Antibody Fv variants against an SCP domain-containing protein

The target is an SCP domain-containing protein: MAAGEKQMLDLVNQERIKAGLPAFKVDSRLVNLARQKSQDMYQNNYFSHTSPTYGSAYDMEKKAGISARVMGAENIAKSATVTRAHGLLMNSAGHRANILDSRHDTIGIGIVSTPGGVYVTQLFLGN

The starting Fv, with heavy (HC) and light (LC) chains each numbered sequentially, is: VH: EVQLVQSGAEVKKPGSSVKVSCKASGGSFRNSEISWVRQAPGQGLEWMGGIAIIYDIINYAQKFQGRVTITADESTSTAYMELSSLRSEDTAVYYCARFSVDFDIPLWSWGQGTLVTVSS VL: NFMLTQPHSVSESPGKTVTISCTRSSGSIGSDYVYWYQQRPGSAPTTVIYRDNERPSGVPDRFSGSIDSSSNSASLTISGLKTEDEADYYCQSLDSSTVSDVFGGGTKLTVL

Predicted starting complex, target first:
């Protein structure tokens, strides 16, 4: 797991524990998809839950053979640093809700470092 | 090249409001994060608030909460800071500073500053 | 919600080395990157250090930044001081919980 991805995982899990929720488990399939999404957004110069190439998070998860009781939730961010991106996610009601959703138990974080900062994707499952 | 051009100096009476503009060029304005920082004569830099445009997230320093309003207009690539209920201690140079993930280096670019003088 | 504390002033002779400290009052200095700005009279600030210890193009390598976790502080070090280095210097870091840009109080550097 890349250093920036571990840094964000620790920040996210600190928020979950503070809210009285279990820490997320990491799924390597979600990590791979999240990295793919972040790379796609950077290289193809877009910032949206819907990839022109891969579709939605749900589409990507389904094509990867992922099956879970709750799936398809996604957060995306881009900013100068991992911690700034995390701050922006927690200050957005929709993004915060995905992180603090008691139905989610599993996360994959994919971060692409660029000269200007980071692109971040977080994918969530509930098993 | 990234540039920030601010509106011109203003003289205001106590109790009035001032709205300072910050027009950005270079890179995508939508990808910008913009901070507003002021500096009273002979004093240090004081953060007032900021906006992360793509997220529409606006944060204010507690000291200015209720008196400051920060907005952005993507169609003109311009950010605004409005400070209300002006007092003499609000006399300062007001700066905007910007960065964007579009830049090759994650540096804040600073506007030239806008002097606001509050006098009766 | 933290403060960054800097000495009000420092002075040193040309050719010598000066260090300007920036101490964080609560939470870890390592929670986000520290930036350093130089401001000459009548001018807007310019960045001399970003991401703790990186220099923008055009900033001399005699400027360096460092982090000391044990004292919970950042430092700007200027070696081989020149009279042109006389300016005000500010540190800045992010409070990620509020997405607030926190500035130190500033340090006036005098080159004697």
């Amino acid at each position: 797991m890349a250093a920036g991805e571990k840094q964000m995982l620790d920040l996210v899990n600190q928020e979950r524990i503070k809210a009285g929720l279990p820490a997320f488990k990491v799924d390597s399939r979600l990590v791979n998809l999240a990295r793919q999404k972040s790379q796609d957004m950077y290289q193809n110069n877009y910032f949206s839950h819907t990839s022109p190439t891969y579709g939605s998070a749900y589409d990507m998860e389904k094509k990867a053979g992922i099956s879970a009781r709750v799936m398809g939730a996604e957060n995306i961010a881009k900013s100068a640093t991992v911690t700034r991106a995390h701050g922006l996610l927690m200050n957005s009601a929709g993004h915060r809700a995905n992180i603090l959703d008691s139905r989610h138990d599993t996360i994959g974080i994919g971060i692409v470092s660029t000269p200007g900062g980071v692109y971040v994707t977080q994918l969530f499952l509930g098993n | 090249e990234v540039q920030l051009v601010q509106s011109g100096a203003e003289v205001k009476k106590p109790g009035s409001s001032v709205k300072v503009s910050c027009k950005a060029s270079g890179g995508s304005f939508r990808n910008s994060e913009i901070s507003w920082v002021r500096q009273a004569p002979g004093q240090g830099l004081e953060w007032m608030g900021g906006i992360a445009i793509i997220y529409d997230i606006i944060n204010y320093a507690q000291k200015f909460q209720g008196r400051v309003t920060i907005t952005a207009d993507e169609s003109t690539s311009t950010a605004y800071m409005e400070l209300s209920s002006l007092r003499s201690e609000d006399t300062a140079v007001y700066y905007c500073a910007r960065f964007s993930v579009d830049f090759d280096i994650p540096l804040w670019s600073w506007g030239q500053g806008t002097l606001v003088t509050v006098s009766s | 919600n933290f403060m960054l504390t800097q000495p009000h002033s420092v002075s040193e002779s040309p050719g010598k080395t000066v260090t300007i400290s920036c101490t964080r009052s609560s939470g870890s200095i390592g929670s986000d990157y520290v930036y350093w700005y130089q401001q000459r009279p009548g001018s807007a600030p310019t960045t001399v250090i970003y991401r703790d210890n990186e220099r923008p193009s055009g900033v001399p390598d005699r400027f360096s930044g460092s982090i000391d976790s044990s004292s919970n502080s950042a430092s700007l070090t200027i070696s081989g001081l020149k009279t042109e280095d006389e300016a005000d210097y500010y540190c800045q870091s992010l409070d990620s919980s509020t997405v607030s840009d926190v500035f130190g109080g500033g340090t006036k550097l005098t080159v004697l």

All structures and binding effects are computed predictions, not laboratory measurements.

Design 1 swaps LC Asp32 to Leu, where the aspartate grazes target Thr81, Thr83 and Arg84. This is predicted to weaken binding greatly. No reliable pose emerges, but a hydrophobic side chain may be a poor match for these polar neighbors.

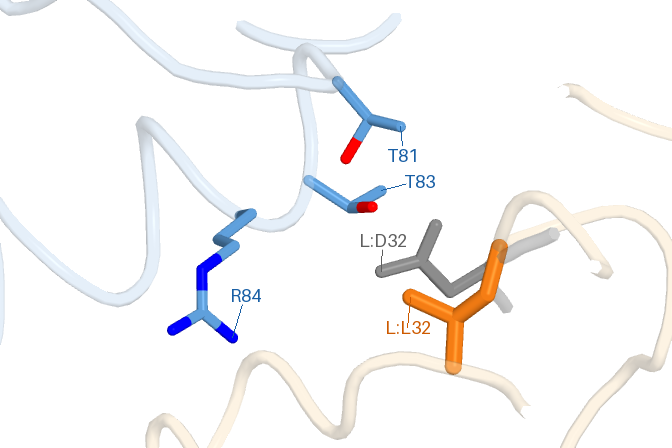
LC Asp32 to Leu beside target Thr81, Thr83 and Arg84, with the old side chain gray, the new one orange and target residues blue. These views use one predicted model apiece and draw its polar contacts as dashes; some don't hold up in repeat predictions, and the text doesn't count them.

Design 2 swaps HC Ala52 to Phe, at a site in marginal contact with target Leu88. Predicted binding is essentially unchanged, and alanine stays. The ring rests against target Arg84 and Leu88, so there seems to be room here but little reward for filling it.

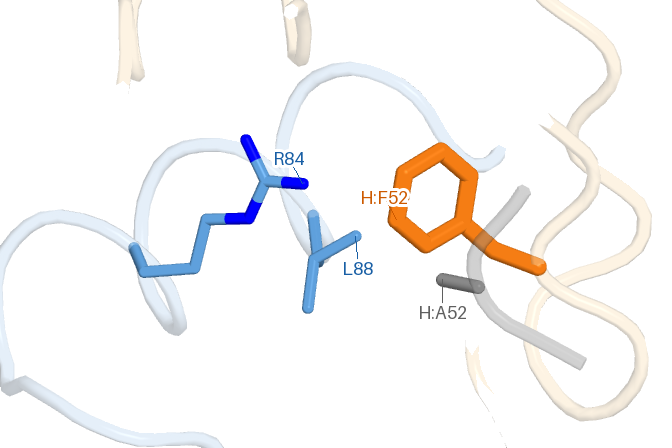
HC Ala52 to Phe, with target Arg84 and Leu88.

Design 3 swaps LC Tyr33 to Trp, replacing a ring that lies against target Thr81. Binding is predicted to weaken sharply. The complex cannot be modelled with confidence, possibly because the larger indole crowds the site.

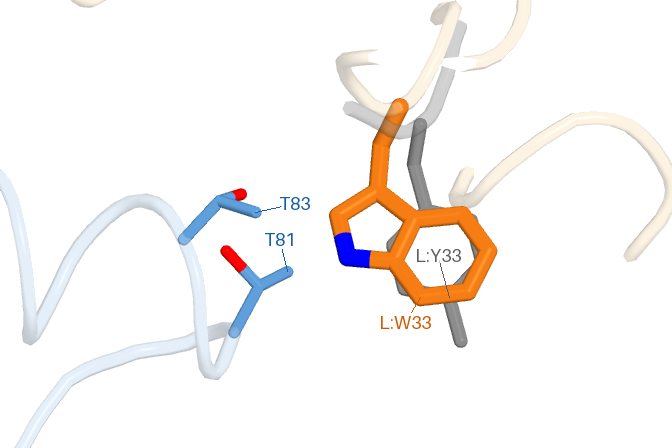
LC Tyr33 to Trp, overlaid on the baseline pose near target Thr81 and Thr83.

Design 4 combines LC Tyr33 to Phe with LC Val99 to Glu. The tyrosine touches target Thr81, and the valine meets target Gly87, Leu88 and Asn91. The pair is predicted to weaken binding greatly, leaving the pose uncertain. Burying a charge against the target helix may be costly, though loss of the tyrosine hydroxyl could also matter.

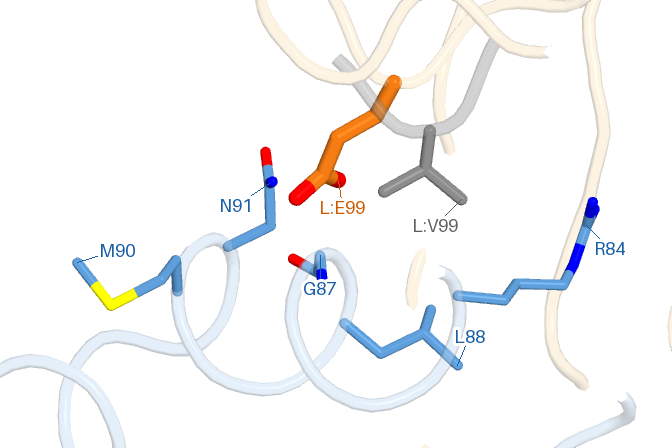
LC Val99 to Glu, overlaid on the baseline pose near target Gly87, Leu88 and Asn91.

Design 5 swaps HC Ser100 to Phe and LC Asp32 to Ile. The serine brushes target Gly116, as the aspartate does target Thr81, Thr83 and Arg84. Predicted binding is much weaker, with no dependable pose. The result echoes the earlier hydrophobic swap of LC Asp32, but the bulky phenylalanine may share the blame.

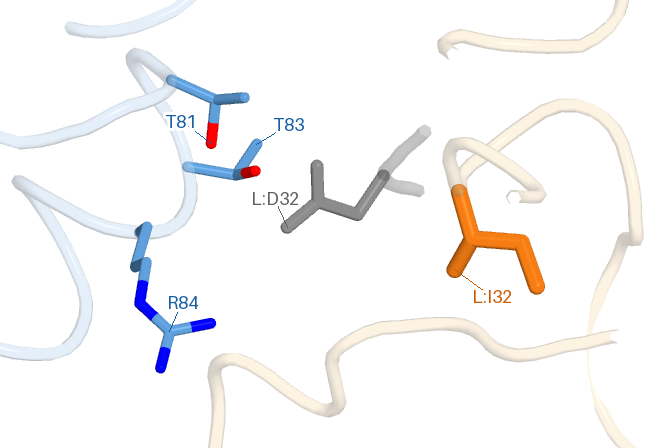
LC Asp32 to Ile, overlaid on the baseline pose near target Thr81, Thr83 and Arg84.

Design 6 pairs HC Phe99 to Leu with HC Val101 to Trp. The phenylalanine sits on target Ala80, and the valine on target strand residues Lys78 and Ser79. Together the swaps are predicted to weaken binding. The new contacts are unresolved; tryptophan may be too large to lie along the strand.

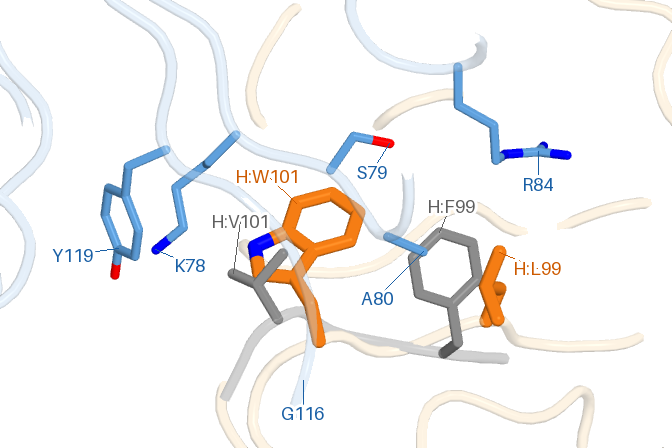
HC Val101 to Trp and HC Phe99 to Leu, with target Lys78, Ser79 and Ala80.

Design 7 swaps HC Pro106 to Gln and LC Tyr33 to Val, replacing residues that touch target Gly116 and Thr81, respectively. It is predicted to strengthen binding and replaces the starting Fv as the baseline. Valine still meets target Thr81, glutamine finds no steady partner, and LC Val99 loses target Gly87. These contacts do not explain the gain.

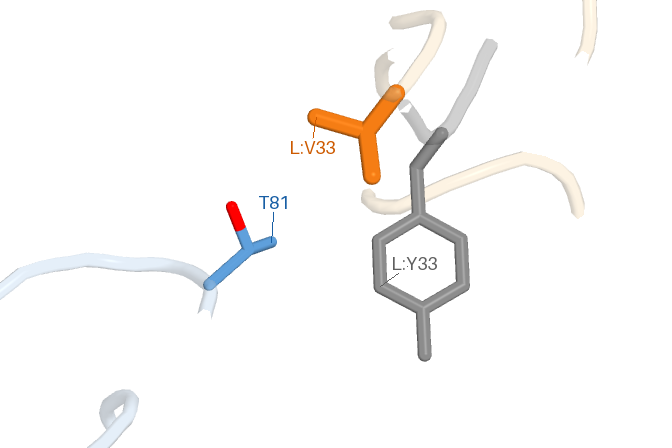
LC Tyr33 to Val, with target Thr81.

Design 8 swaps HC Asp102 to Ile and LC Arg51 to Asn. The aspartate forms a salt bridge with target Lys78, and the arginine hydrogen-bonds to the backbone of target Pro115. Binding is predicted to weaken greatly, and no trustworthy pose results. Either swap could be responsible, since isoleucine cannot pair with a charge and asparagine lacks arginine's reach.

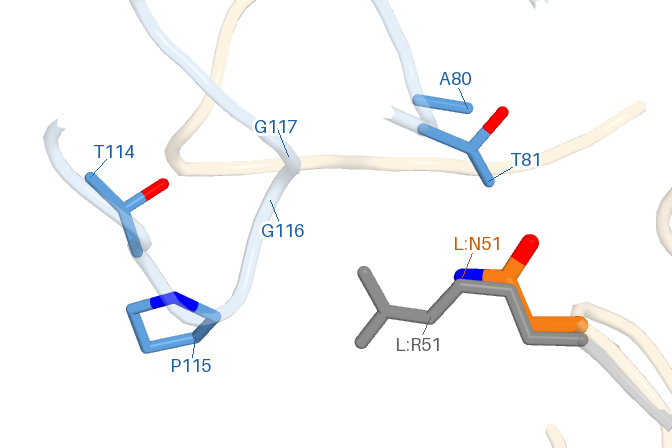
LC Arg51 to Asn, with target Thr114, Pro115 and Gly116.

Design 9 combines HC Asn31 to Gln with LC Val99 to Glu. In the baseline, the asparagine lies against target Lys78 and the valine against target Leu88 and Asn91. Predicted binding weakens sharply, with the pose again unclear. A second loss involving this glutamate suggests that the helix disfavors an acid here, although neither design isolates it.

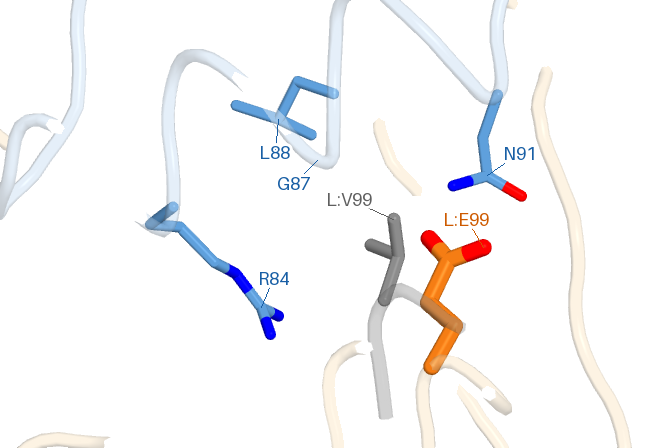
LC Val99 to Glu, overlaid on the baseline pose near target Leu88 and Asn91.

Design 10 swaps LC Ser96 to Tyr and LC Val99 to Leu, both in CDR-L3. The serine contacts target Thr83 and Arg84, and the valine target Leu88 and Asn91. The pair is predicted to strengthen binding, and both swaps join the baseline. Tyrosine spans target Leu11, Thr83 and His86, bridging two helices, while leucine covers target Gly87, Leu88 and Asn91. Broader packing by either may explain the gain, though HC contacts also shift, with HC Asn31 now hydrogen-bonding to target Lys78 and HC Tyr55 meeting target Phe47.

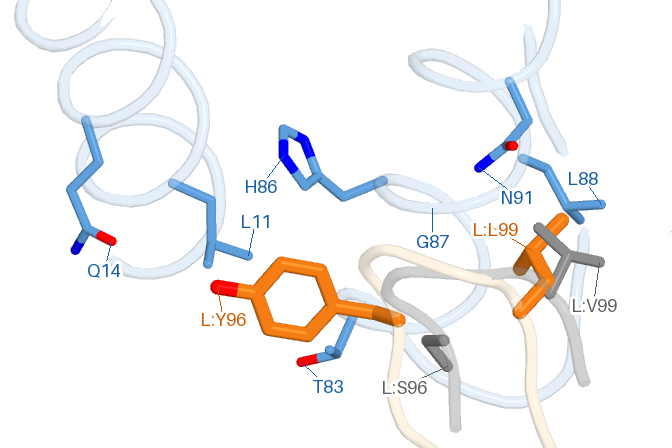
LC Ser96 to Tyr and LC Val99 to Leu, with target Leu11, Thr83, His86, Gly87, Leu88 and Asn91.

Design 11 swaps HC Ile54 to Trp and LC Leu99 to Ser. The isoleucine touches target Phe47, and the leucine target Gly87, Leu88 and Asn91. Binding is predicted to weaken greatly. Tryptophan keeps the Phe47 contact, while serine trades leucine's packing for a hydrogen bond to target Asn91. Lost nonpolar coverage of the helix is a plausible cause, but tryptophan's bulk may contribute.

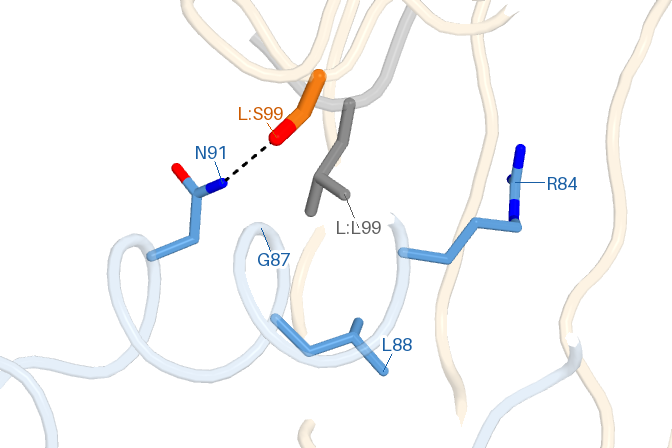
LC Leu99 to Ser, with target Gly87, Leu88 and Asn91.

Design 12 reverts HC Gln106 to Pro, where the glutamine now rests on target Gly116 and Gly117. Predicted binding stays about level, and the baseline keeps glutamine. Proline touches only target Gly116. This indifference suggests that LC Tyr33 to Val drove the gain in design 7, although the surrounding sequence has since changed.

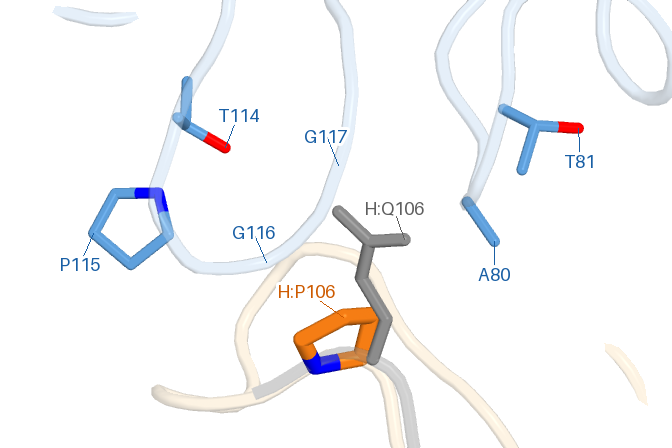
HC Gln106 to Pro, with target Gly116 and Gly117.

Design 13 swaps LC Tyr96 to Lys and LC Leu99 to Trp. The tyrosine covers target Leu11, Thr83 and His86, and the leucine target Gly87, Leu88 and Asn91. The swaps are predicted to weaken binding severely, and the Fv cannot be placed reliably. Lysine may be a poor substitute for a flat ring, or tryptophan may overfill its site.

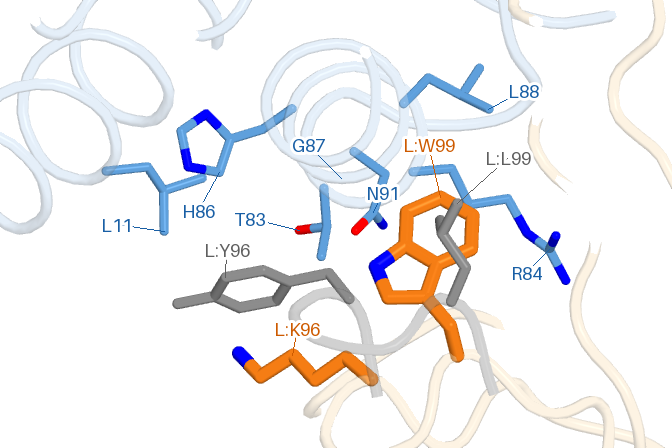
LC Leu99 to Trp and LC Tyr96 to Lys, with target Leu11, His86, Leu88 and Asn91.

Design 14 swaps HC Phe99 to Glu, replacing a ring that contacts target Ser79 and Ala80. Binding is predicted to weaken greatly. Glutamate forms a salt bridge with target Arg84, but the hydrogen bonds from HC Asn31 to target Lys78 and HC Glu33 to target Ser79 disappear. With HC Glu33 and LC Asp101 already beside that arginine, another acid probably costs more in repulsion and desolvation than it returns.

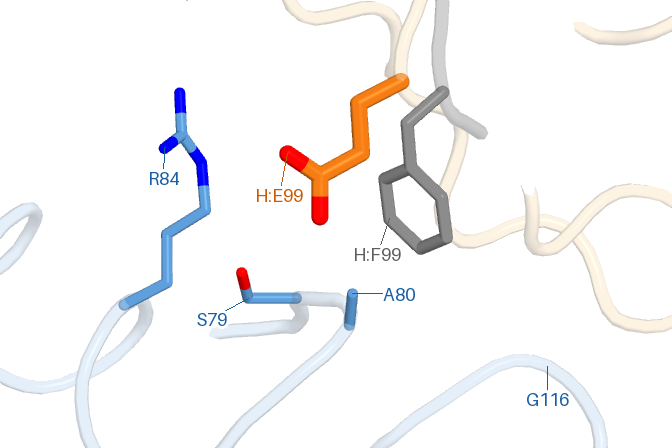
HC Phe99 to Glu, with target Ser79, Ala80 and Arg84.

Design 15 pairs HC Asn59 to Asp with LC Tyr96 to Phe. The asparagine only skims target Asn91, while the tyrosine lies on target Leu11, Thr83 and His86. Predicted binding is much weaker. Both new residues keep the same partners, so contacts do not account for the loss; the added charge or the missing hydroxyl could be responsible.

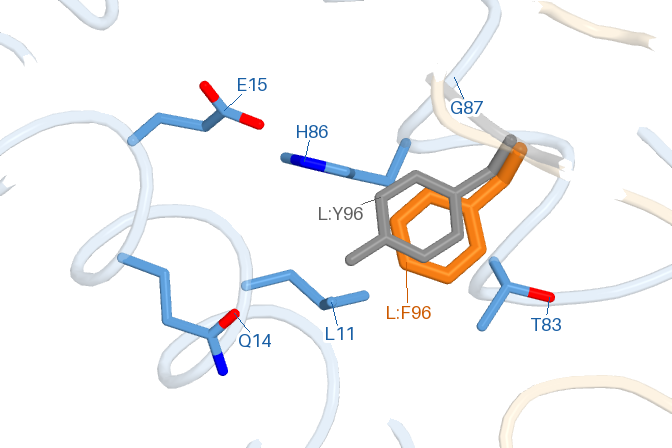
LC Tyr96 to Phe, with target Leu11, Thr83 and His86.

Design 16 swaps HC Phe99 to Ile and HC Gln106 to Leu. The phenylalanine meets target Ser79 and Ala80, and the glutamine target Gly116 and Gly117. This is predicted to weaken binding sharply. Isoleucine retains only target Ala80, and leucine shifts to target Pro115 and Gly116. Isoleucine's branching near the backbone may fit poorly, or leucine may not suit the target loop.

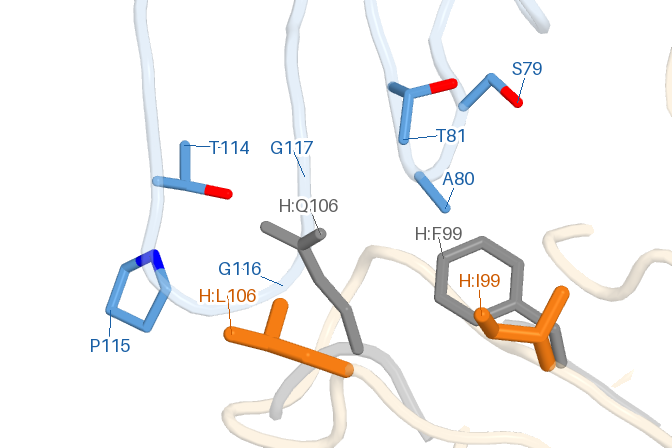
HC Gln106 to Leu and HC Phe99 to Ile, with target Ser79, Ala80, Pro115 and Gly116.

Design 17 swaps only HC Phe99 to Leu, again beside target Ser79 and Ala80. It is predicted to strengthen binding and becomes the baseline. Leucine packs against target Ala80 and Arg84, HC Val101 gains target Gly117 and Tyr119, and HC Phe103 forms a backbone hydrogen bond with target Gly116. A smaller nonpolar residue without isoleucine's early branch may let CDR-H3 settle closer. This also points to HC Val101 to Trp as the liability in design 6, albeit on a different baseline.

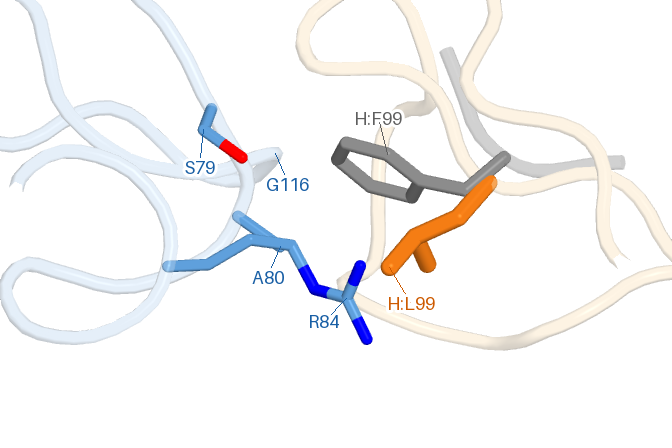
HC Phe99 to Leu, with target Ala80, Arg84 and Gly116.

Design 17 is the best overall and is predicted to bind much more strongly than the start. It carries HC Phe99 to Leu, HC Pro106 to Gln, LC Tyr33 to Val, LC Ser96 to Tyr and LC Val99 to Leu, and its interface is modelled with confidence.

Its sequence is: VH: EVQLVQSGAEVKKPGSSVKVSCKASGGSFRNSEISWVRQAPGQGLEWMGGIAIIYDIINYAQKFQGRVTITADESTSTAYMELSSLRSEDTAVYYCARLSVDFDIQLWSWGQGTLVTVSS VL: NFMLTQPHSVSESPGKTVTISCTRSSGSIGSDVVYWYQQRPGSAPTTVIYRDNERPSGVPDRFSGSIDSSSNSASLTISGLKTEDEADYYCQSLDYSTLSDVFGGGTKLTVL

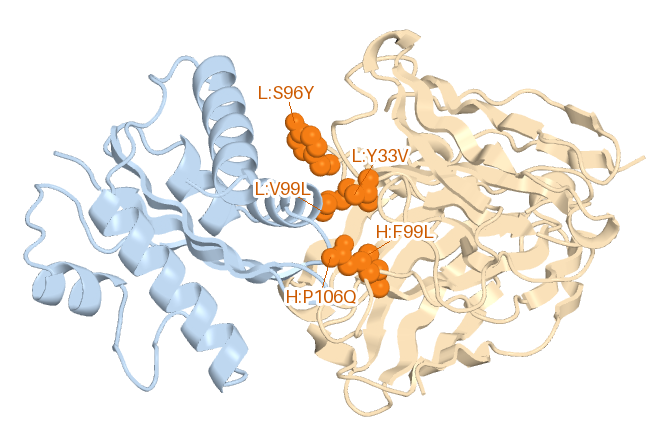
The final complex, with the target pale blue, the Fv pale orange and side chains that differ from the start as orange spheres.

The predictions favor medium-sized aliphatic side chains at the main packing sites: HC Leu99 on target Ala80 and Arg84, LC Leu99 on target Gly87, Leu88 and Asn91, and probably LC Val33 on target Thr81 and HC Val101 along target Lys78 and Ser79. Tyrosine appears to suit LC position 96, between target Leu11 and His86. Hydrophobic HC Ile54, Tyr55 and Ile57 together cover target Phe47 and Leu88, though none is tested alone.

They also favor keeping the existing polar partners: HC Glu33 and LC Asp101 for target Arg84, HC Asn31 and Asp102 near target Lys78, LC Asp32 by target Thr81, and LC Arg51 near target Pro115. Single swaps argue against leucine at LC position 32, tryptophan at LC position 33 and glutamate at HC position 99, despite its salt bridge. Paired swaps argue, less firmly, against tryptophan at HC position 101 and against acidic, small polar or very bulky residues at LC position 99.